User: The target is thioredoxin from Strongyloidea nematodes, and the binder is a nanobody. Where do they meet?

Target sequence: VIVSVIQVINSTSPVVVDFHADWCGPCRTLGPRLEEKVSGRNGAVLMAKINIDQAGELAMDYGVTAVPTVMSFKNGERIGMFTGVISDDEIDDFLDDAVNH

Starting nanobody: QVQLQESGGGLEQPGGSLRLSCATSGVTEGLNRMGWYRQAPGKQRELVATFHLGGPDNYADFVEGRFTISRDNAKNTVYLQMNGLRPEDTAVYYCHAAQDNRPLGLYLLYWGQGTQVTVSS

In silico complex, binder last:
């Protein structure tokens, strides 16, 4: 839900947002790996998923020009971003940076 | 890098027809998915029709068989034939494309600037 995603992005807790599409093969590779790693951090970071075909205006507002794109936020401010499928170590670094910000 | 240019919008009467065109220019290798979206005043942008290379065409339920997506691969141009137009079809119609970039493990996304379709009541 768009309202719920905006509320989560503005959270004081770190949030990672996965911009994806159903037809996007790399998105299907990244998504579960990201979800598993977020789950393993026991609530230290929140996760939201935005399907660009269902929330295209929101994706455009955040400047998304590729899928998958993952952004991290804290207090509504973007901390970091990556595109495409990256390594497990890089995902861990990305999540750790968001948690420790 | 890739640019999309829509044309063919305009004013029609209920029951009328329009054909929208979306011409592609730039580096077109990997443009495996193209389609049409629309946005009416006060509404979210919504999918109308898409195709993916090697797969079936897809249509939103509200199309109800009235619109047909087609392509000319030689020109990298996508069309939307719109028949049986209704006032609720009034919207800005946007061309959309996704370009597969396997080395980067992603799809690059492109949008046109839109073409207005108005169906009088």
């Amino acid at each position: 839900v768009i309202v719920s995603v905006i509320q989560v992005i503005n959270s004081t807790s770190p949030v990672v947002v996965d911009f994806h599409a159903d037809w996007c093969g790399p998105c299907r590779t990244l998504g579960p790996r990201l979800e598993e790693k977020v789950s393993g951090r026991n609530g230290a970071v929140l996760m939201a998923k935005i399907n660009i075909d269902q929330a295209g205006e929101l994706a455009m507002d955040y400047g998304v020009t590729a899928v998958p794109t993952v952004m991290s936020f804290k207090n509504g401010e973007r901390i970091g971003m990556f595109t495409g499928v990256i390594s497990d170590d890089e995902i861990d670094d990305f999540l750790d940076d968001a948690v420790n910000h | 890098q890739v640019q999309l240019q829509e044309s063919g919008g305009g004013l029609e009467q209920p029951g009328g027809s329009l054909r929208l065109s979306c011409a592609t220019s730039g580096v077109t290798e990997g443009l495996n998915r193209m389609g049409w979206y629309r946005q009416a005043p006060g509404k979210q942008r919504e999918l109308v029709a898409t195709f993916h290379l090697g797969g079936p065409d897809n249509y939103a339920d509200f199309v109800e068989g009235r619109f047909t997506i087609s392509r000319d691969n030689a020109k990298n141009t996508v069309y939307l034939q719109m028949n049986g137009l209704r006032p609720e079809d009034t919207a800005v119609y946007y061309c959309h494309a996704a370009q597969d970039n396997r080395p980067l493990g992603l799809y690059l996304l492109y949008w046109g600037q839109g073409t207005q379709v108005t169906v009088s009541s």

Model: The site centres on the target's loops: W23 and C24, I52 and D53, V64 to P68, and G84 and V85. Nearby are helical P26, E57 and M60, and T83 on a strand. Numbering is sequential along each chain, without an antibody scheme. All structures and binding outcomes here are computed, not measured. Each design is compared with the template, the best one so far.

User: What happens with R to M at position 33 and Y to A at position 107?

Model: The pair is predicted to be harmful. In CDR1, M33 still touches the target's W23 but loses arginine's salt bridge to D53. In CDR3, A107 keeps the backbone hydrogen bond to target V67 but gives up tyrosine's contacts with W23, C24 and P26. Either replacement could be responsible.

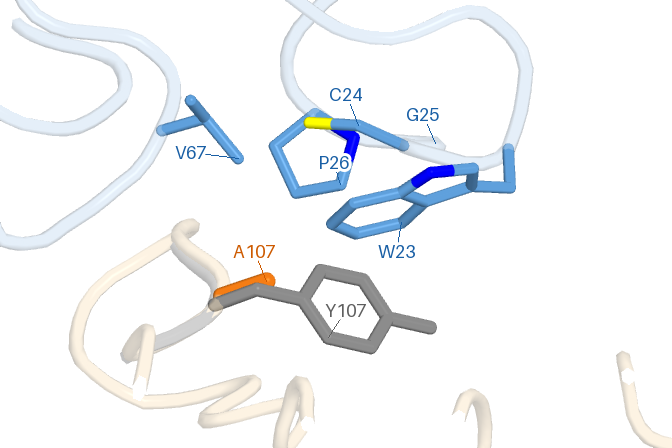
Y to A at position 107, with the old side chain gray, the new one orange, and target W23, C24, P26 and V67 blue. The close-ups each come from a single predicted structure, whose polar contacts are dashed; a bond that most other predictions lack is treated as absent in the text.

User: And Y to F at position 107 with L to F at position 109?

Model: This design is predicted to be very harmful. It has no reliable modelled placement, so its contacts cannot be read. In the template, CDR3's L109 nestles against target I52, T65, A66 and V67, where a ring might be too bulky.

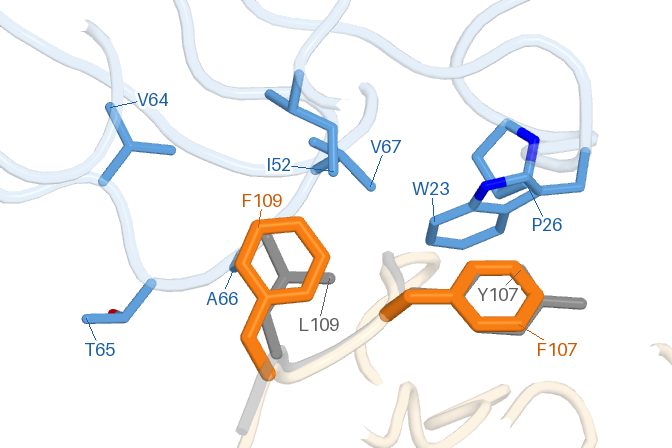
Y to F at position 107 and L to F at position 109, near target W23, P26, I52 and V67.

User: What about G to T at position 105 with L to F at position 109?

Model: That is predicted to be very harmful too, again without a trustworthy binding arrangement. CDR3's G105 originally just grazes target P26, P68, G84 and V85. Suspicion falls on F109, shared with the previous design.

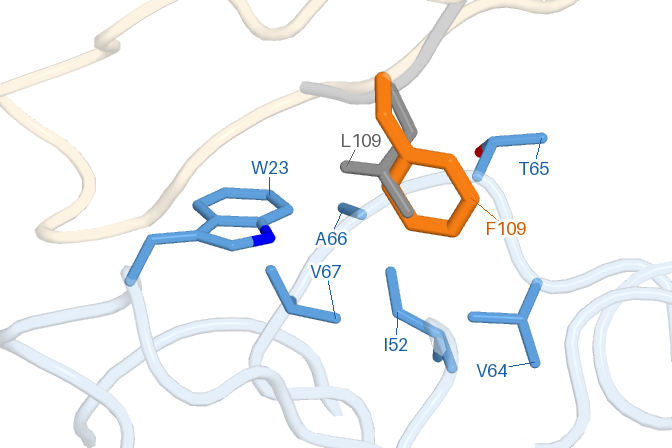
L to F at position 109, beside target I52, T65, A66 and V67.

User: How do R to L at position 33 and D to T at position 57 fare?

Model: Together they are predicted to be harmful. L33 retains contact with target W23 but cannot form the salt bridge to D53. The binder's position 57, in CDR2, has no lasting contact either way, though an indirect effect remains possible.

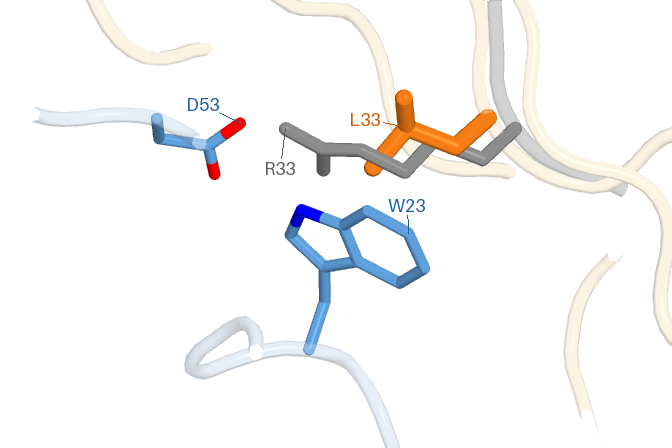
R to L at position 33, near target W23 and D53.

User: Next, G to L at position 105 with L to F at position 109?

Model: The combination is predicted to be very harmful. L105 rests against target P26 and V85, while F109 keeps leucine's contacts and backbone hydrogen bond to T65, adding W23 and V64. However, the binder's L106 loses target A66. The ring may displace the loop, so more contact need not mean a better fit.

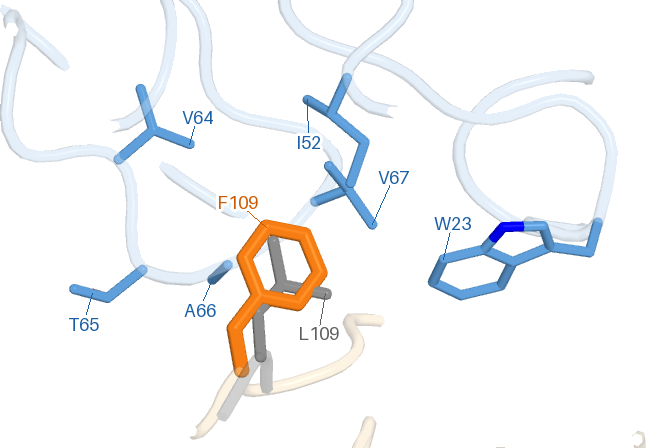
L to F at position 109, among target W23, I52, V64, T65, A66 and V67.

User: What of L to I at position 106 and Y to F at position 107?

Model: These are predicted to be harmless, leaving the template in place. CDR3's I106 keeps target A66 and T83 but loses G84. F107 keeps W23, C24 and the V67 backbone bond but loses P26. Framework Y37 gains packing against target D53. Similar side chains seem tolerated here, and tyrosine's hydroxyl looks dispensable.

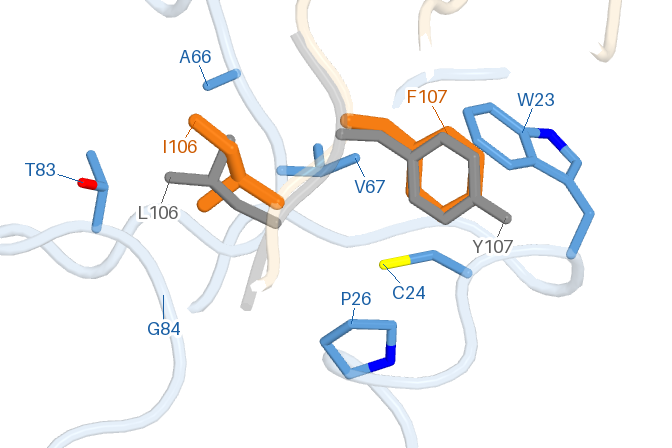
L to I at position 106 and Y to F at position 107, near target W23, C24, A66 and T83.

User: And R to L at position 33 with L to G at position 104?

Model: This is predicted to be harmful. The salt bridge to target D53 disappears again. CDR3's L104 only brushed target G84 and V85, and glycine brushes just V85, while the binder's L106 loses A66. Glycine may loosen the loop, but the two effects cannot be separated.

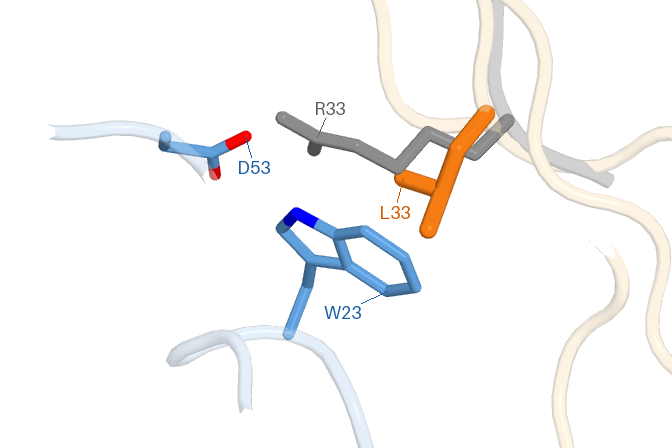
R to L at position 33, with target W23 and D53.

User: What does L to F at position 106 do alone?

Model: It is predicted to be harmful. The ring keeps target G84 but loses A66 and T83, and a new contact between binder R102 and target P26 does not compensate. This spot probably suits a smaller aliphatic side chain.

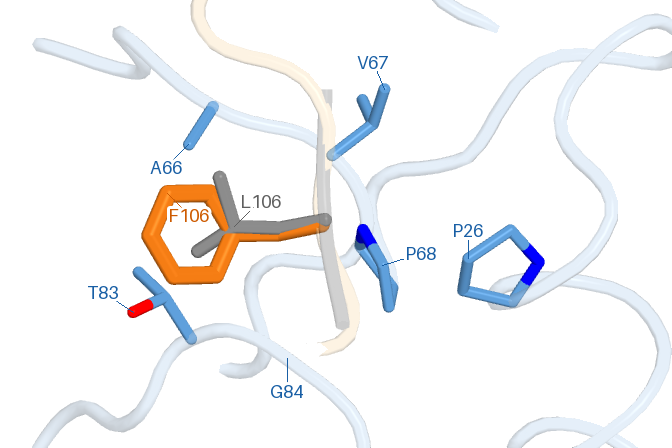
L to F at position 106, near target A66, T83 and G84.

User: And L to P at position 108?

Model: Proline here is predicted to be harmful. Both residues only skim target T65 and A66, but the binder's L106 loses A66. Proline restricts the backbone and may distort CDR3 between Y107 and L109, whose backbones both bond to the target.

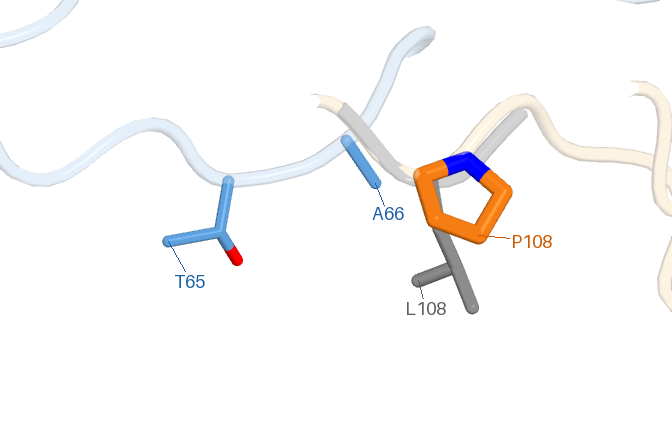
L to P at position 108, beside target T65 and A66.

User: How about R to Y at position 33 with A to F at position 98?

Model: These replacements are predicted to be very harmful, and the binder's position becomes uncertain. R33 and CDR3's A98 both touch target W23 in the template, so two added rings may crowd it.

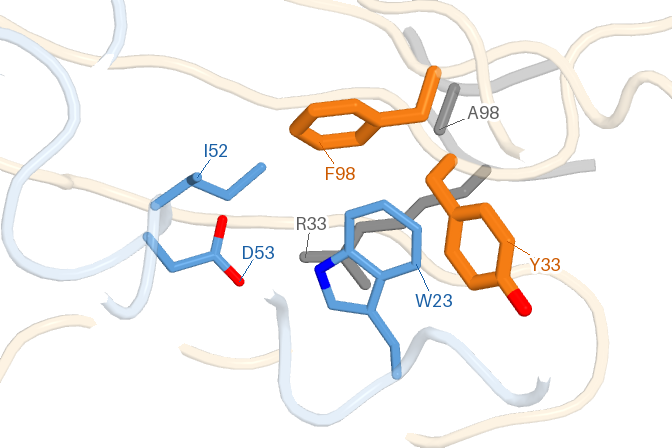
R to Y at position 33 and A to F at position 98, near target W23, I52 and D53.

User: What follows from Y to N at position 107 with L to I at position 108?

Model: The design is predicted to be harmful. N107 keeps target W23 and the V67 backbone bond but loses C24 and P26. I108 touches T65 and A66 as lightly as leucine did. The likelier cause is a small polar group replacing a ring on a nonpolar surface.

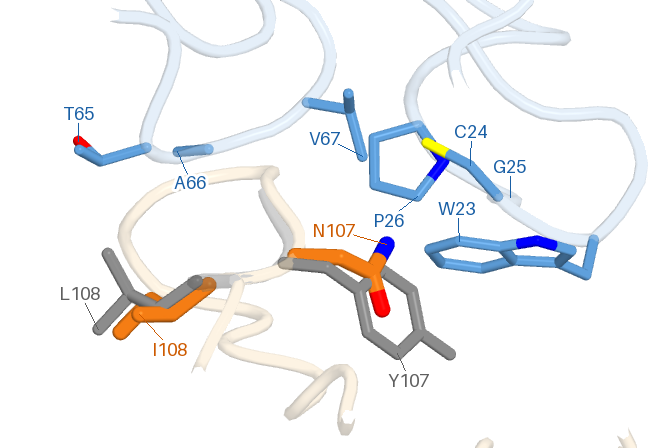
Y to N at position 107 and L to I at position 108, near target W23, C24, P26, T65 and A66.

User: What about L to F at position 109 by itself?

Model: Alone it is predicted to be very harmful, with no dependable placement. This replacement could therefore account for the earlier large losses involving F109. The space around target I52 and T65 to V67 apparently fits leucine but not phenylalanine.

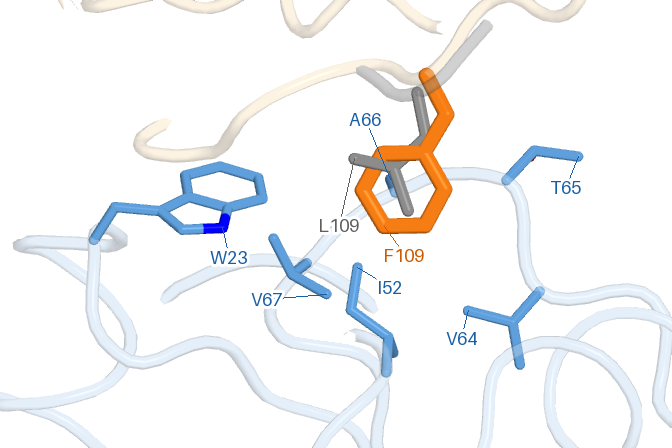
L to F at position 109 on its own, beside target I52, T65, A66 and V67.

User: And L to I at position 108 by itself?

Model: That is predicted to be harmless, and the template stays. The faint contact with target T65 and A66 persists, while framework Y37 and Q44 gain packing against target D53 and I2, respectively. This points to N107 as the problem in the earlier pair.

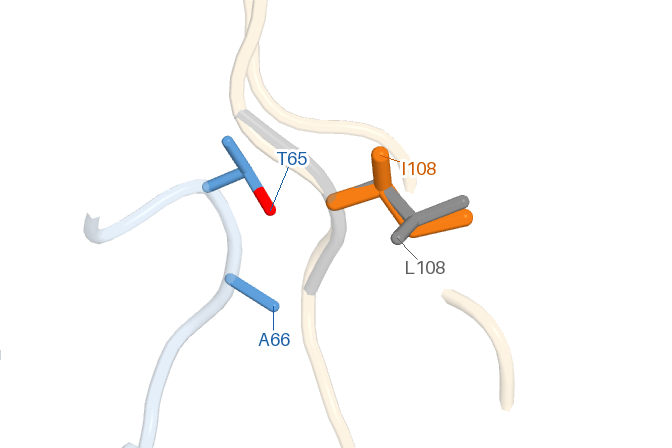
L to I at position 108, next to target T65 and A66.

User: What do G to D at position 54 and G to L at position 105 do?

Model: They are predicted to be helpful, and this design becomes the template. Where G105 only grazed the target, L105 lies against V85 and forms a backbone hydrogen bond with it. CDR2's position 54 makes no consistent contact before or after. Anchoring at V85 is a plausible explanation, although D54 may contribute.

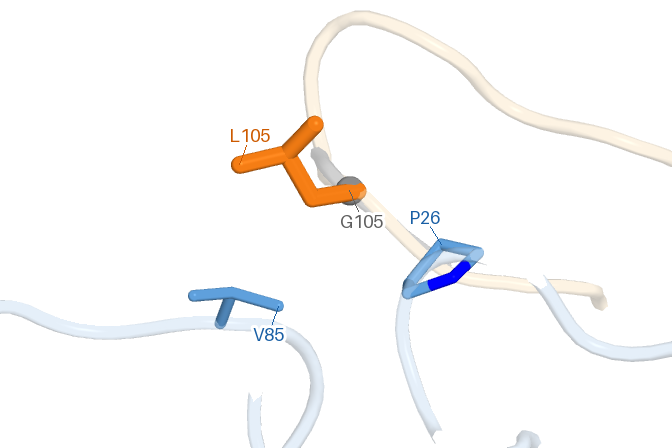
G to L at position 105, near target P26 and V85.

User: On that template, what about R to P at position 33?

Model: This replacement is predicted to be helpful, so it joins D54 and L105 in the template. P33 keeps target W23, yet the D53 salt bridge goes, as does framework Q39's hydrogen bond to target E57. The contacts do not explain the gain; proline may stiffen CDR1 favorably. The salt bridge is thus dispensable here, and its loss may not explain the earlier designs with M33 or L33.

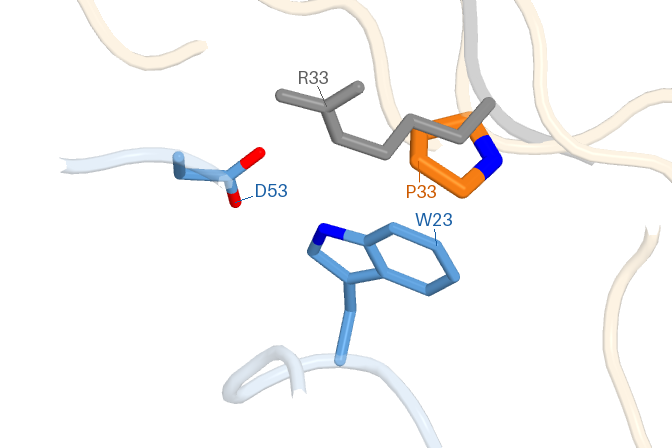
R to P at position 33, near target W23 and D53.

User: And H to F at position 52 with L to Q at position 105?

Model: The pair is predicted to be helpful and is carried forward. CDR2's F52 touches target W23 as histidine did, perhaps offering it a better nonpolar partner. Q105 keeps the contact and backbone bond with target V85 and also reaches P26. Neither replacement can be credited alone.

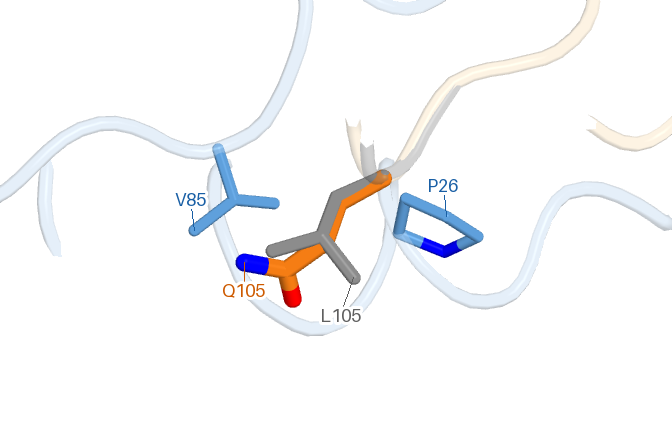
L to Q at position 105, beside target P26 and V85.

User: Which design is best overall?

Model: The one carrying P33, F52, D54 and Q105. It is predicted to be far better than the start, with a confidently modelled interface.

Final nanobody: QVQLQESGGGLEQPGGSLRLSCATSGVTEGLNPMGWYRQAPGKQRELVATFFLDGPDNYADFVEGRFTISRDNAKNTVYLQMNGLRPEDTAVYYCHAAQDNRPLQLYLLYWGQGTQVTVSS

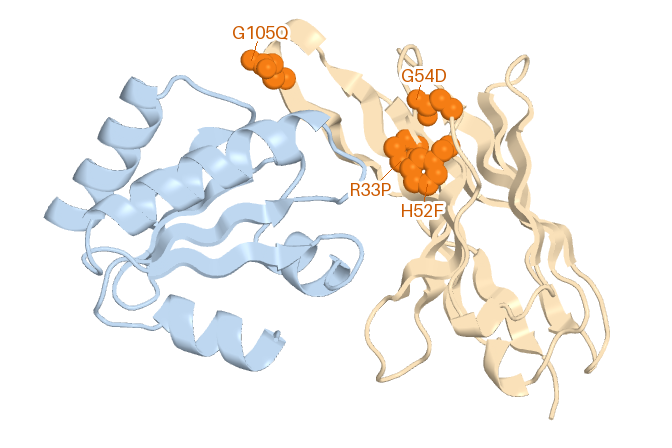
The final complex, with the target pale blue, the binder pale orange and side chains that differ from the start as orange spheres.

User: So what does this target want from a binder?

Model: The predictions favor a CDR3 whose backbone bonds to target V85, V67 and T65 through positions 105, 107 and 109. They favor glutamine or leucine at 105, leucine or isoleucine at 106 against target A66 and T83, an aromatic ring at 107 over W23 and C24, and leucine at 109 against I52.

Target W23 is also surrounded by the binder's P33, F52 and small A98, all nonpolar. From the framework, Y37 hydrogen-bonds to target D53, Q44 and R45 meet E57, and R45 and W111 contact M60.

The predictions disfavor phenylalanine at 106 and especially 109, proline at 108, and added rings at 33 and 98 together. Designs with alanine or asparagine at 107, or methionine or leucine at 33, also fare worse, though those replacements only appear in pairs.